The target is the bacterial addiction module toxin RelE.

Target sequence: MLEIKVEKSFQKDIQRDKKSGKYKDEEFDELKSIIQKLQNNEEIDKKYKRHPLKGTMLELESIHIKNDWLLIFAIEGTFLTLIMLGKHTQVYKKYK

Starting nanobody, numbered sequentially along its chain: EVQLVESGGGLVQAGGSLRLSCVASGITLEDEAMAWYRQPPGNERDWVATILIFATSYADSVKGRFTVSRDNAKNTLYLQMNSLEPEDTATYYCWDLIRRIWGQGTLVTVSS

Predicted starting complex, target first:
Amino acid sequence: MLEIKVEKSFQKDIQRDKKSGKYKDEEFDELKSIIQKLQNNEEIDKKYKRHPLKGTMLELESIHIKNDWLLIFAIEGTFLTLIMLGKHTQVYKKYK
Amino acid sequence: EVQLVESGGGLVQAGGSLRLSCVASGITLEDEAMAWYRQPPGNERDWVATILIFATSYADSVKGRFTVSRDNAKNTLYLQMNSLEPEDTATYYCWDLIRRIWGQGTLVTVSS
Repeated sequence: MLEIKVEKSFQKDIQRDKKSGKYKDEEFDELKSIIQKLQNNEEIDKKYKRHPLKGTMLELESIHIKNDWLLIFAIEGTFLTLIMLGKHTQVYKKYK
Repeated sequence: EVQLVESGGGLVQAGGSLRLSCVASGITLEDEAMAWYRQPPGNERDWVATILIFATSYADSVKGRFTVSRDNAKNTLYLQMNSLEPEDTATYYCWDLIRRIWGQGTLVTVSS
């Protein structure tokens, strides 16, 4: 089971999205389920479009919880690092 | 000064319960990503539980027996430990995942 690390950017992103009212409890439950599966090295359903992001030192990956709600994370050694969460525009302006 | 202070440890018989507290000062925990770790005597520090604003997760060894929670008004993180076993004997630490601050620890000893 992978140990969770959390970046400050993810903490700010999740707080924003929790307070925004744009996402329902079911959508946060879906995010929780995805994170639990990543921790346990379980397969992620193809509908979530898990794929690597190019050009990063941490070998970042993306998962679409929804069409325009993305989790950015990295798996390194025994750690799962939660890096960013948000719409494409919110995530990609911080990613470079 | 920023501090995390654990309390509530002690000696308990197997099958018993304890509730640990982690009080923060100099910082506000306000839905911050937090965790509990434990260090058994002579061993490395092991992950126990993590609490995020949207989720909790537990190591397999404690799942169903331990519950992490928080009270933002008291700036306090809790670990409720039920059905304690001798293998749970350790110094328990709270950890702030964002600020990367350890508490000083509280000792739990479970006798058989």

All structures, and the direction of every change in binding, come from computation and have not been checked by measurement.

The first round makes L97N+R99L in the binder's CDR3. Leu97 rests against target Ile4 and Val6, while Arg99 has no lasting contact. The pair is predicted to strengthen binding and becomes the baseline. Asn97 hydrogen-bonds to the backbone of target Ile4 and Val6, and binder Arg100 also bonds to the Val6 backbone. Leu99 finds no stable partner. An amide probably suits the exposed backbone of this target strand better than a hydrocarbon does, though the two edits are not tested separately.

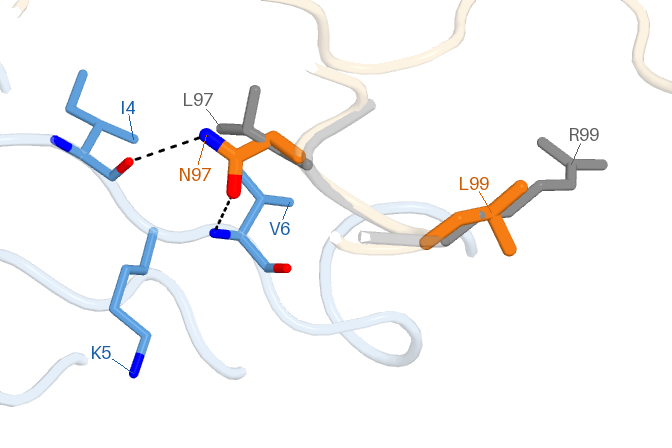
L97N+R99L beside target Ile4, Lys5 and Val6, with old side chains gray, new ones orange and target residues blue. Throughout, dashed lines are the polar contacts of just the one model drawn; only those that persist from model to model count as bonds in the text.

Next comes F54I in CDR2, where Phe54 sits among the target's helical residues Phe10, Ile14, Phe28, Leu31, Lys32 and Ile35. Predicted binding is weaker, so Phe54 stays. Isoleucine reaches only Ile14 and Leu31, which suggests that this largely hydrophobic pocket needs a bigger side chain to fill it.

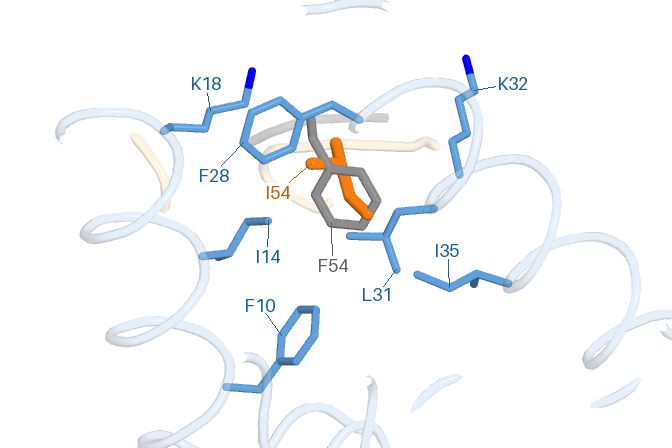
F54I among target Phe10, Ile14, Phe28, Leu31, Lys32 and Ile35.

Round three pairs L52G+Y58S in CDR2. Leu52 only grazes target Val6 and Leu82, and Tyr58 grazes target Met1. The result is a large predicted loss, and both edits are dropped. The variant cannot be placed reliably on the target. One or both original residues may support the shape of the loop despite their light contacts.

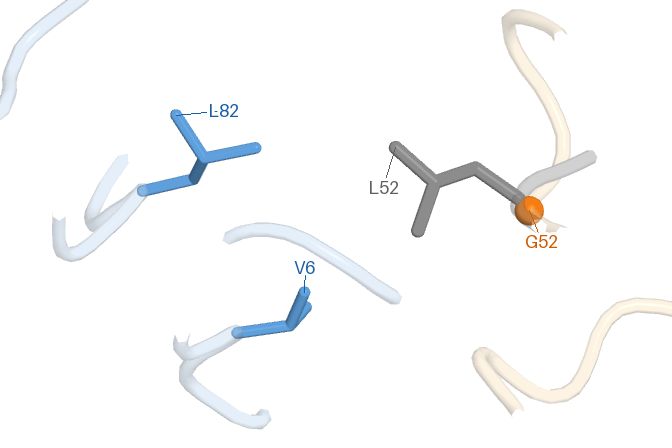
L52G laid onto the baseline's pose, near target Val6 and Leu82.

D31E+N97G changes CDR1 and CDR3 together. Asp31 bonds through its backbone to target Gln11 and touches Gln15, while Asn97 holds the target strand at Ile4 and Val6. The pair is predicted to impair binding severely and is discarded. No dependable bound structure emerges. Glycine removes the amide and may loosen CDR3, but its effect cannot be separated from that of Glu31.

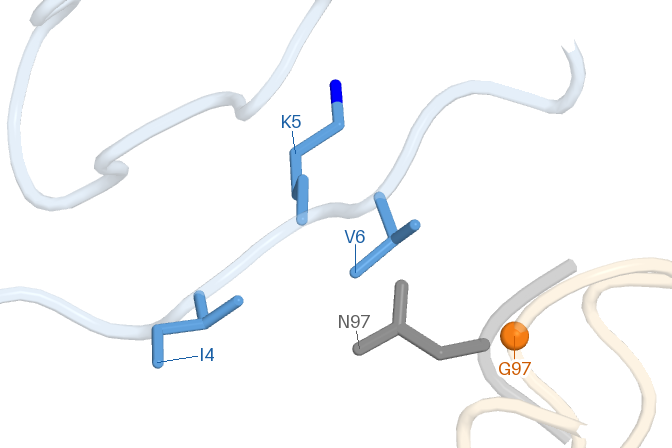
N97G superimposed on the baseline's pose, with target Ile4, Lys5 and Val6.

Round five tries I98Y in CDR3, where Ile98 lies against target Val6, Lys8 and Gln11. Predicted binding is far weaker, and the baseline stands. The binder's position becomes uncertain, so there are no new contacts to read. Plausibly the ring is too bulky for this spot.

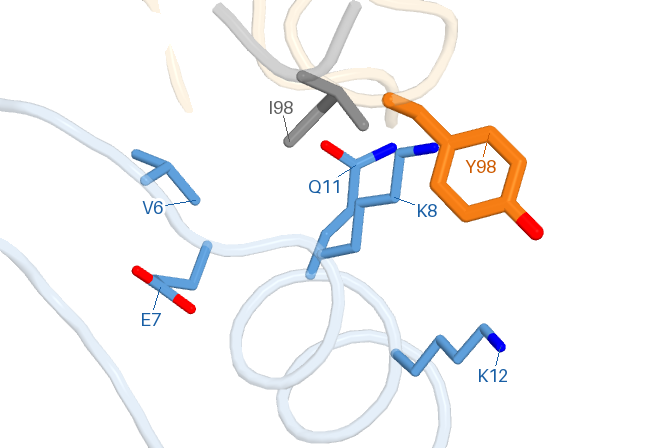
I98Y with target Val6, Glu7, Lys8, Gln11 and Lys12.

In E32R+R100T, the original Glu32 just brushes target Gln11. Arg100 bonds to the target's Val6 backbone and forms a salt bridge with Glu7, while lying near the like charge of Lys5. A large predicted loss follows, and neither edit is kept. Thr100 has no persistent contact, and Arg32 still only brushes Gln11. The cost could come from the lost arginine contacts, from reversing a charge near a lysine-rich target helix, or from both.

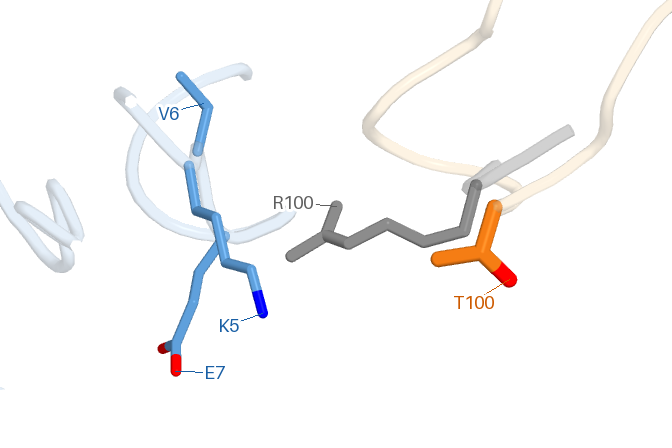
R100T beside target Lys5, Val6 and Glu7.

Round seven makes I98V, trimming one carbon from the side chain that meets target Val6, Lys8 and Gln11. This is predicted to improve binding, and Val98 joins the baseline. Valine keeps the Lys8 and Gln11 contacts, and the backbone of binder Ala33 regains a hydrogen bond to Gln11 that was lost in the first round. The smaller residue may let CDR1 settle against the target helix.

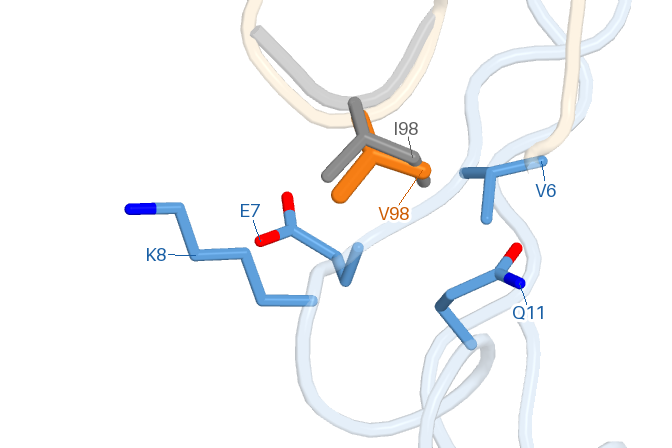
I98V with target Val6, Glu7, Lys8 and Gln11.

D31N removes the charge from Asp31, which contacts target Gln11 and Gln15. The edit is predicted to weaken binding and is set aside. Asn31 keeps both contacts, so they do not explain the result. A negative charge may be useful near target Lys19.

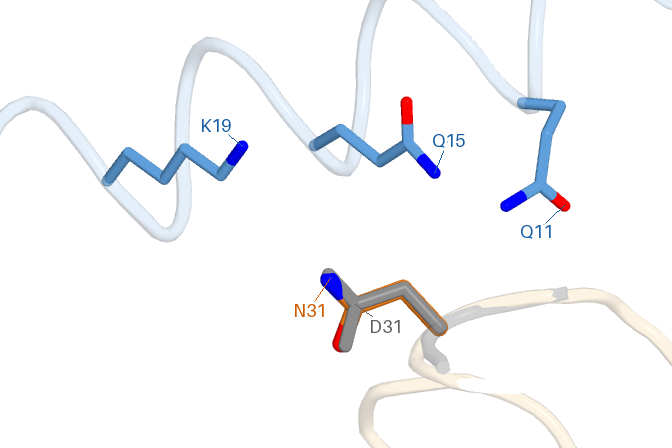
D31N alongside target Gln11, Gln15 and Lys19.

Round nine tries A55M in CDR2, where Ala55 touches only target Lys32. The outcome is a predicted gain, and Met55 is carried forward. Methionine reaches target Ile35 as well as Lys32, and binder Ser57 gains a hydrogen bond to target Gln39. The flexible, nonpolar chain probably extends the hydrophobic patch around binder Phe54.

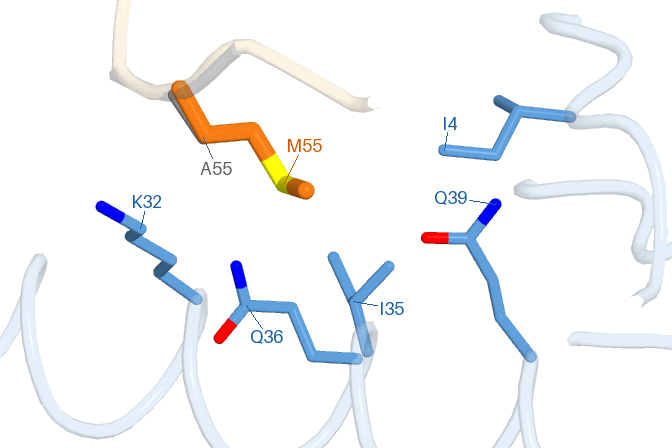
A55M with target Ile4, Lys32, Ile35, Gln36 and Gln39.

L99K+R100F replaces Leu99, which skims target Lys8, and Arg100, with its bonds to target Val6 and Glu7. Predicted binding is essentially unchanged, and so the baseline is retained. Neither new residue holds a contact, and binder Asn97 loses its bond to target Ile4. Relief of the repulsion with target Lys5 may compensate, as may new packing of binder Leu52 and Met55 against the target strand.

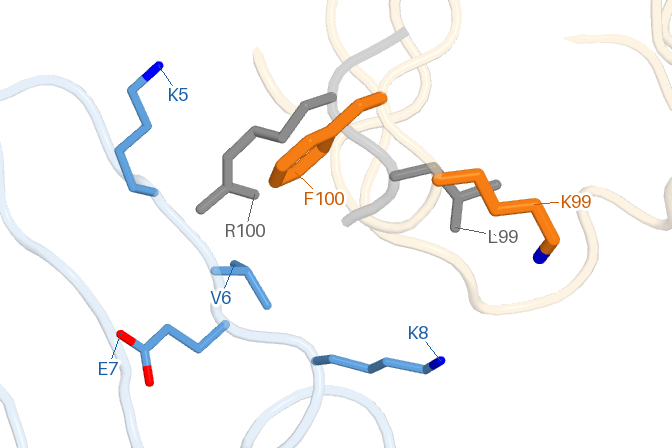
L99K+R100F near target Lys5, Val6, Glu7 and Lys8.

Round eleven combines L52F+I53V. Leu52 lightly touches target Val6 and Leu82, and Ile53 leans on target Ile14 and Lys18. Predicted binding is much weaker, and the pair is rejected. Val53 keeps the same partners, and Phe52 presses against target Ile4, Val6, Phe10 and Leu82. Binder Asp31, however, loses its bond to target Gln11 and a salt bridge that the baseline makes to Lys19. The added bulk may displace CDR1.

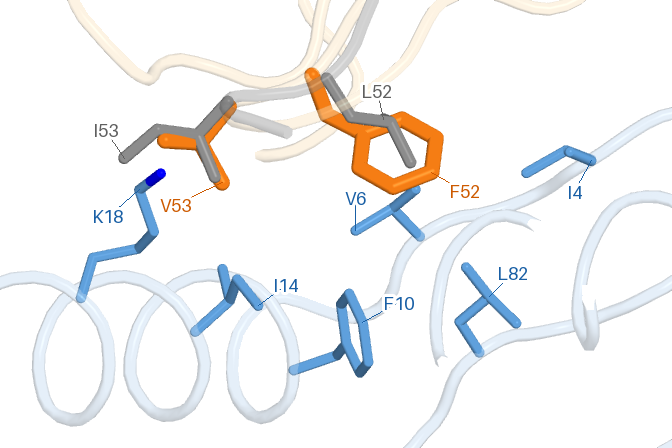
L52F+I53V with target Ile4, Val6, Phe10, Ile14, Lys18 and Leu82.

I53M+F54N alters both Ile53, beside target Ile14 and Lys18, and Phe54, in the pocket between the target helices. It brings a large predicted loss and is not adopted. Asn54 makes no sustained contact, while Met53 lies against target Ile14, Leu31 and Lys32. Methionine seems to occupy part of the vacated pocket without making up for the ring, though neither edit is tested alone.

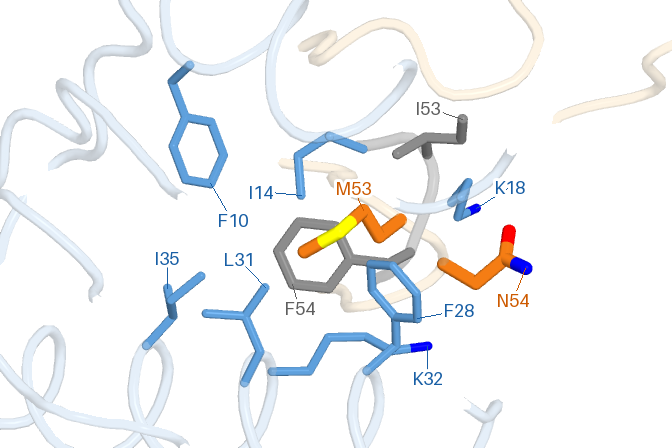
I53M+F54N among target Phe10, Ile14, Lys18, Leu31, Lys32 and Ile35.

Round thirteen makes R100Y alone, replacing the arginine that bonds to target Val6 and Glu7. The edit is predicted to impair binding, so Arg100 remains. Tyrosine scarcely reaches Val6 and cannot form the salt bridge. Those polar contacts probably help, although the neutral outcome of L99K+R100F suggests that their loss can be offset.

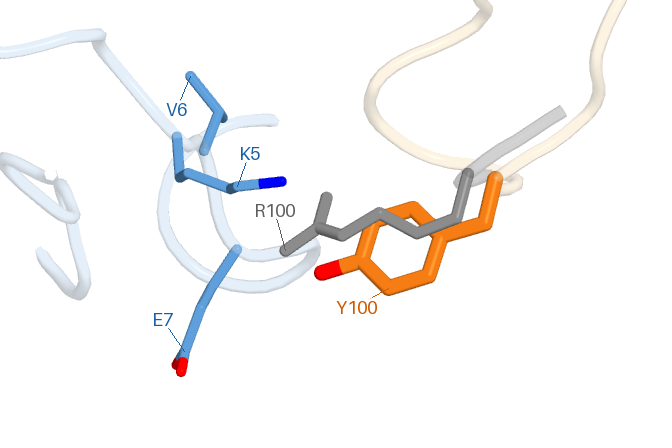
R100Y next to target Lys5, Val6 and Glu7.

F54Y+N97A adds a hydroxyl to the ring in the target's helical pocket and removes the amide that bonds to its strand. Together the edits are predicted to weaken binding greatly, and both are dropped. Tyr54 contacts only target Phe28, Ala97 hardly meets target Val6, and binder Arg100 loses its bond to the Val6 backbone. Burying a hydroxyl among nonpolar residues is generally costly, but either edit could account for the result.

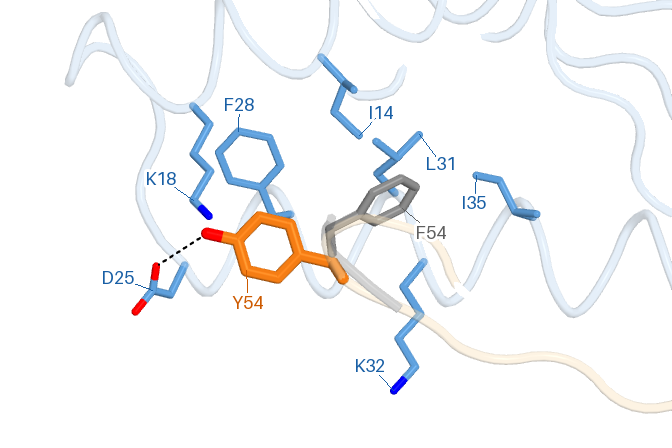
F54Y with target Ile14, Asp25, Phe28, Leu31, Lys32 and Ile35.

Round fifteen tests L52F by itself, at the leucine bordering target Val6 and Leu82. The predicted loss is large, and Leu52 stays. Phe52 packs against target Ile4, Val6 and Leu82, yet binder Asp31 loses its salt bridge and binder Arg100 its bond to the target backbone. This edit alone could therefore explain round eleven. The ring may act as a wedge, gaining local contact while disturbing the neighboring loops.

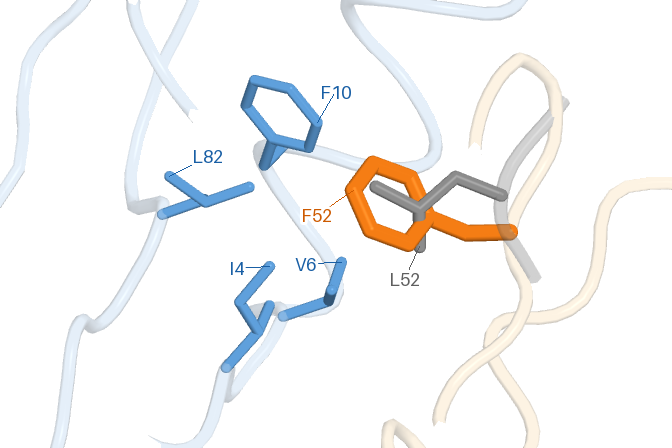
L52F beside target Ile4, Val6, Phe10 and Leu82.

V98L lengthens the binder side chain that rests on target Lys8 and Gln11. Predicted binding is weaker, and valine is kept. Leu98 adds contact with target Glu7, but the hydrogen bonds from binder Asn97 to target Ile4 and from binder Arg100 to target Val6 disappear. Valine outperforms isoleucine, leucine and tyrosine here, probably because larger residues hinder the close fit of the loops.

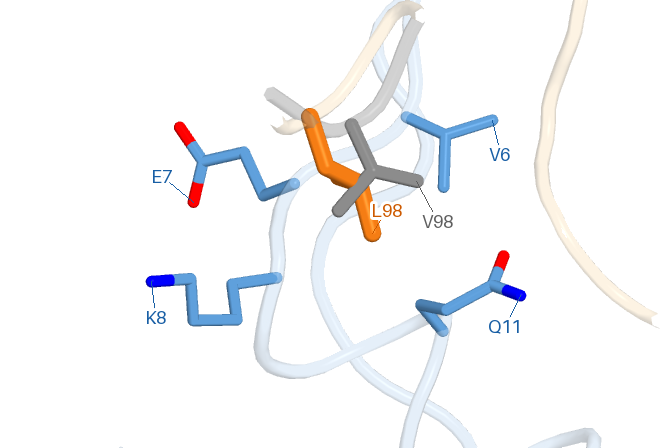
V98L with target Val6, Glu7, Lys8 and Gln11.

Round seventeen makes M55F+N97L. Met55 lies against target Lys32 and Ile35, and Asn97 bonds to the target strand. The pair is predicted to impair binding sharply and is discarded. Phe55 adds contacts with target Ile4 and Gln36, but Leu97 merely rests on Val6, and binder Arg100 loses its bond to that residue. Losing the strand hydrogen bonds is a likely cause, although the effect of Phe55 alone is unknown.

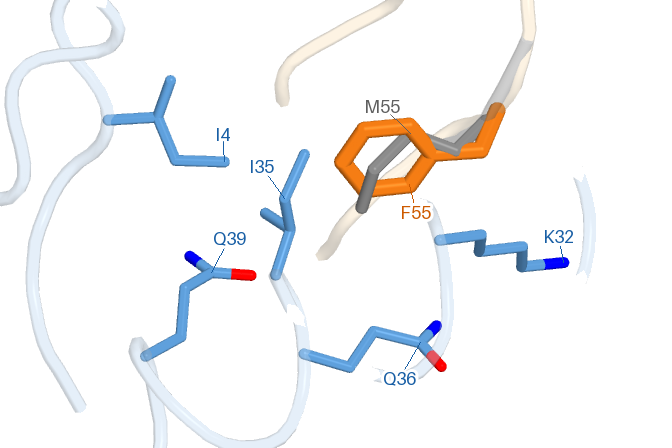
M55F among target Ile4, Lys32, Ile35, Gln36 and Gln39.

F54W enlarges the ring that contacts target Phe10, Ile14, Leu31, Lys32 and Ile35. Predicted binding is about the same, and the baseline keeps Phe54. Tryptophan retains these partners, touches target Phe28 and hydrogen-bonds to its backbone. The pocket appears to accept either ring, and the added contacts bring no clear advantage.

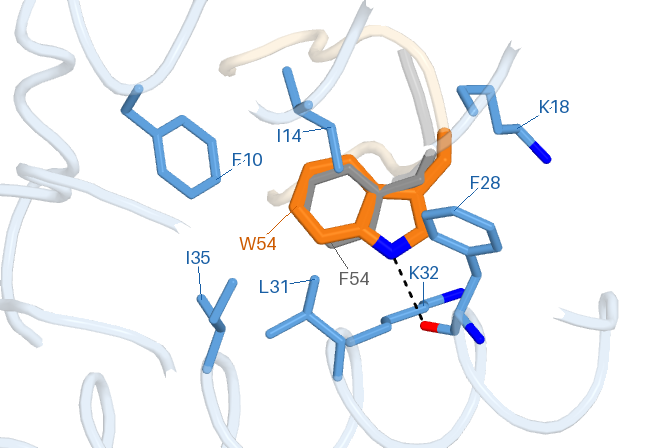
F54W with target Phe10, Ile14, Phe28, Leu31, Lys32 and Ile35.

Round nineteen tries I53A, shortening the side chain that meets target Ile14 and Lys18. There is no clear predicted gain or loss, so Ile53 stays. Alanine still touches Ile14 and bonds through its backbone to Lys18, while binder Asp31 shifts its salt bridge from target Lys19 to Lys18. Bulk seems dispensable here, perhaps because these polar contacts compensate.

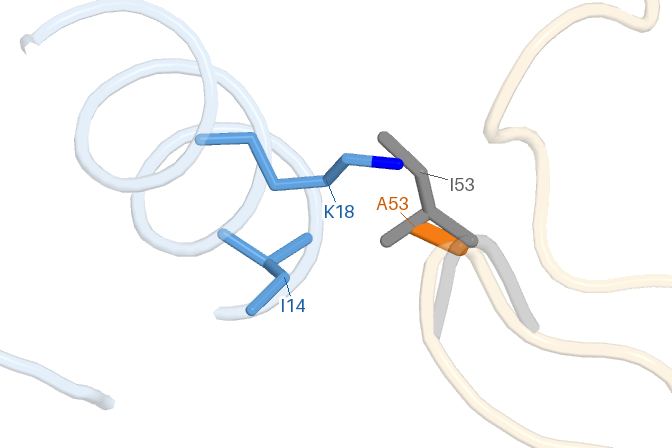
I53A beside target Ile14 and Lys18.

The best design overall is the baseline set in round nine, which carries L97N+R99L, I98V and A55M. Its predicted binding is far stronger than that of the starting nanobody, and its interface is modelled with confidence.

Final sequence: EVQLVESGGGLVQAGGSLRLSCVASGITLEDEAMAWYRQPPGNERDWVATILIFMTSYADSVKGRFTVSRDNAKNTLYLQMNSLEPEDTATYYCWDNVLRIWGQGTLVTVSS

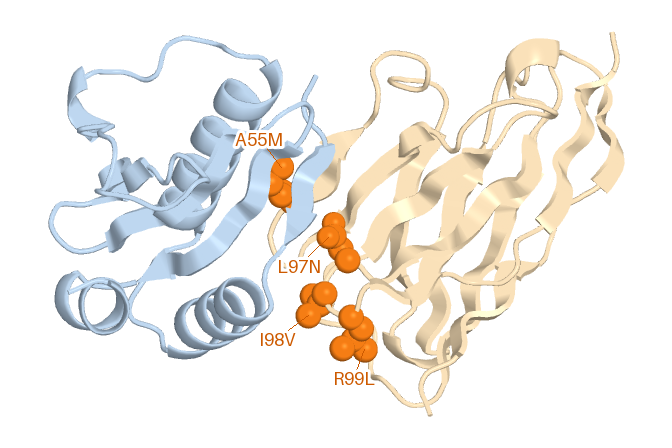
The whole final complex, with the target pale blue, the binder pale orange and the side chains that differ from the start as orange spheres.

The predictions favor a binder that fills the target's helical pocket and hydrogen-bonds to the backbone of its nearby strand. For the pocket, binder position 54 needs a large hydrophobic ring, phenylalanine or tryptophan, with methionine at 55 extending the contact along target Ile35. For the strand, the favored arrangement is asparagine at 97, bonding to target Ile4 and Val6, next to a compact valine at 98.

Around these anchors, the predictions prefer aspartate to asparagine at binder position 31, near target Lys19. Arginine at 100, facing target Glu7, appears useful but not indispensable, and position 53 tolerates alanine. The binder's framework residues Tyr37 and Trp47 also contact target Glu3, but no edit tests them.

The changes to avoid, by these predictions, are phenylalanine at 52, residues larger than valine at 98 and a smaller side chain at 54. Every variant with asparagine or tyrosine at 54, glycine at 52 or a replacement for Asn97 also shows a large predicted loss, although each carries a second edit. On this target, extra packing tends not to pay when it comes at the expense of existing hydrogen bonds and salt bridges.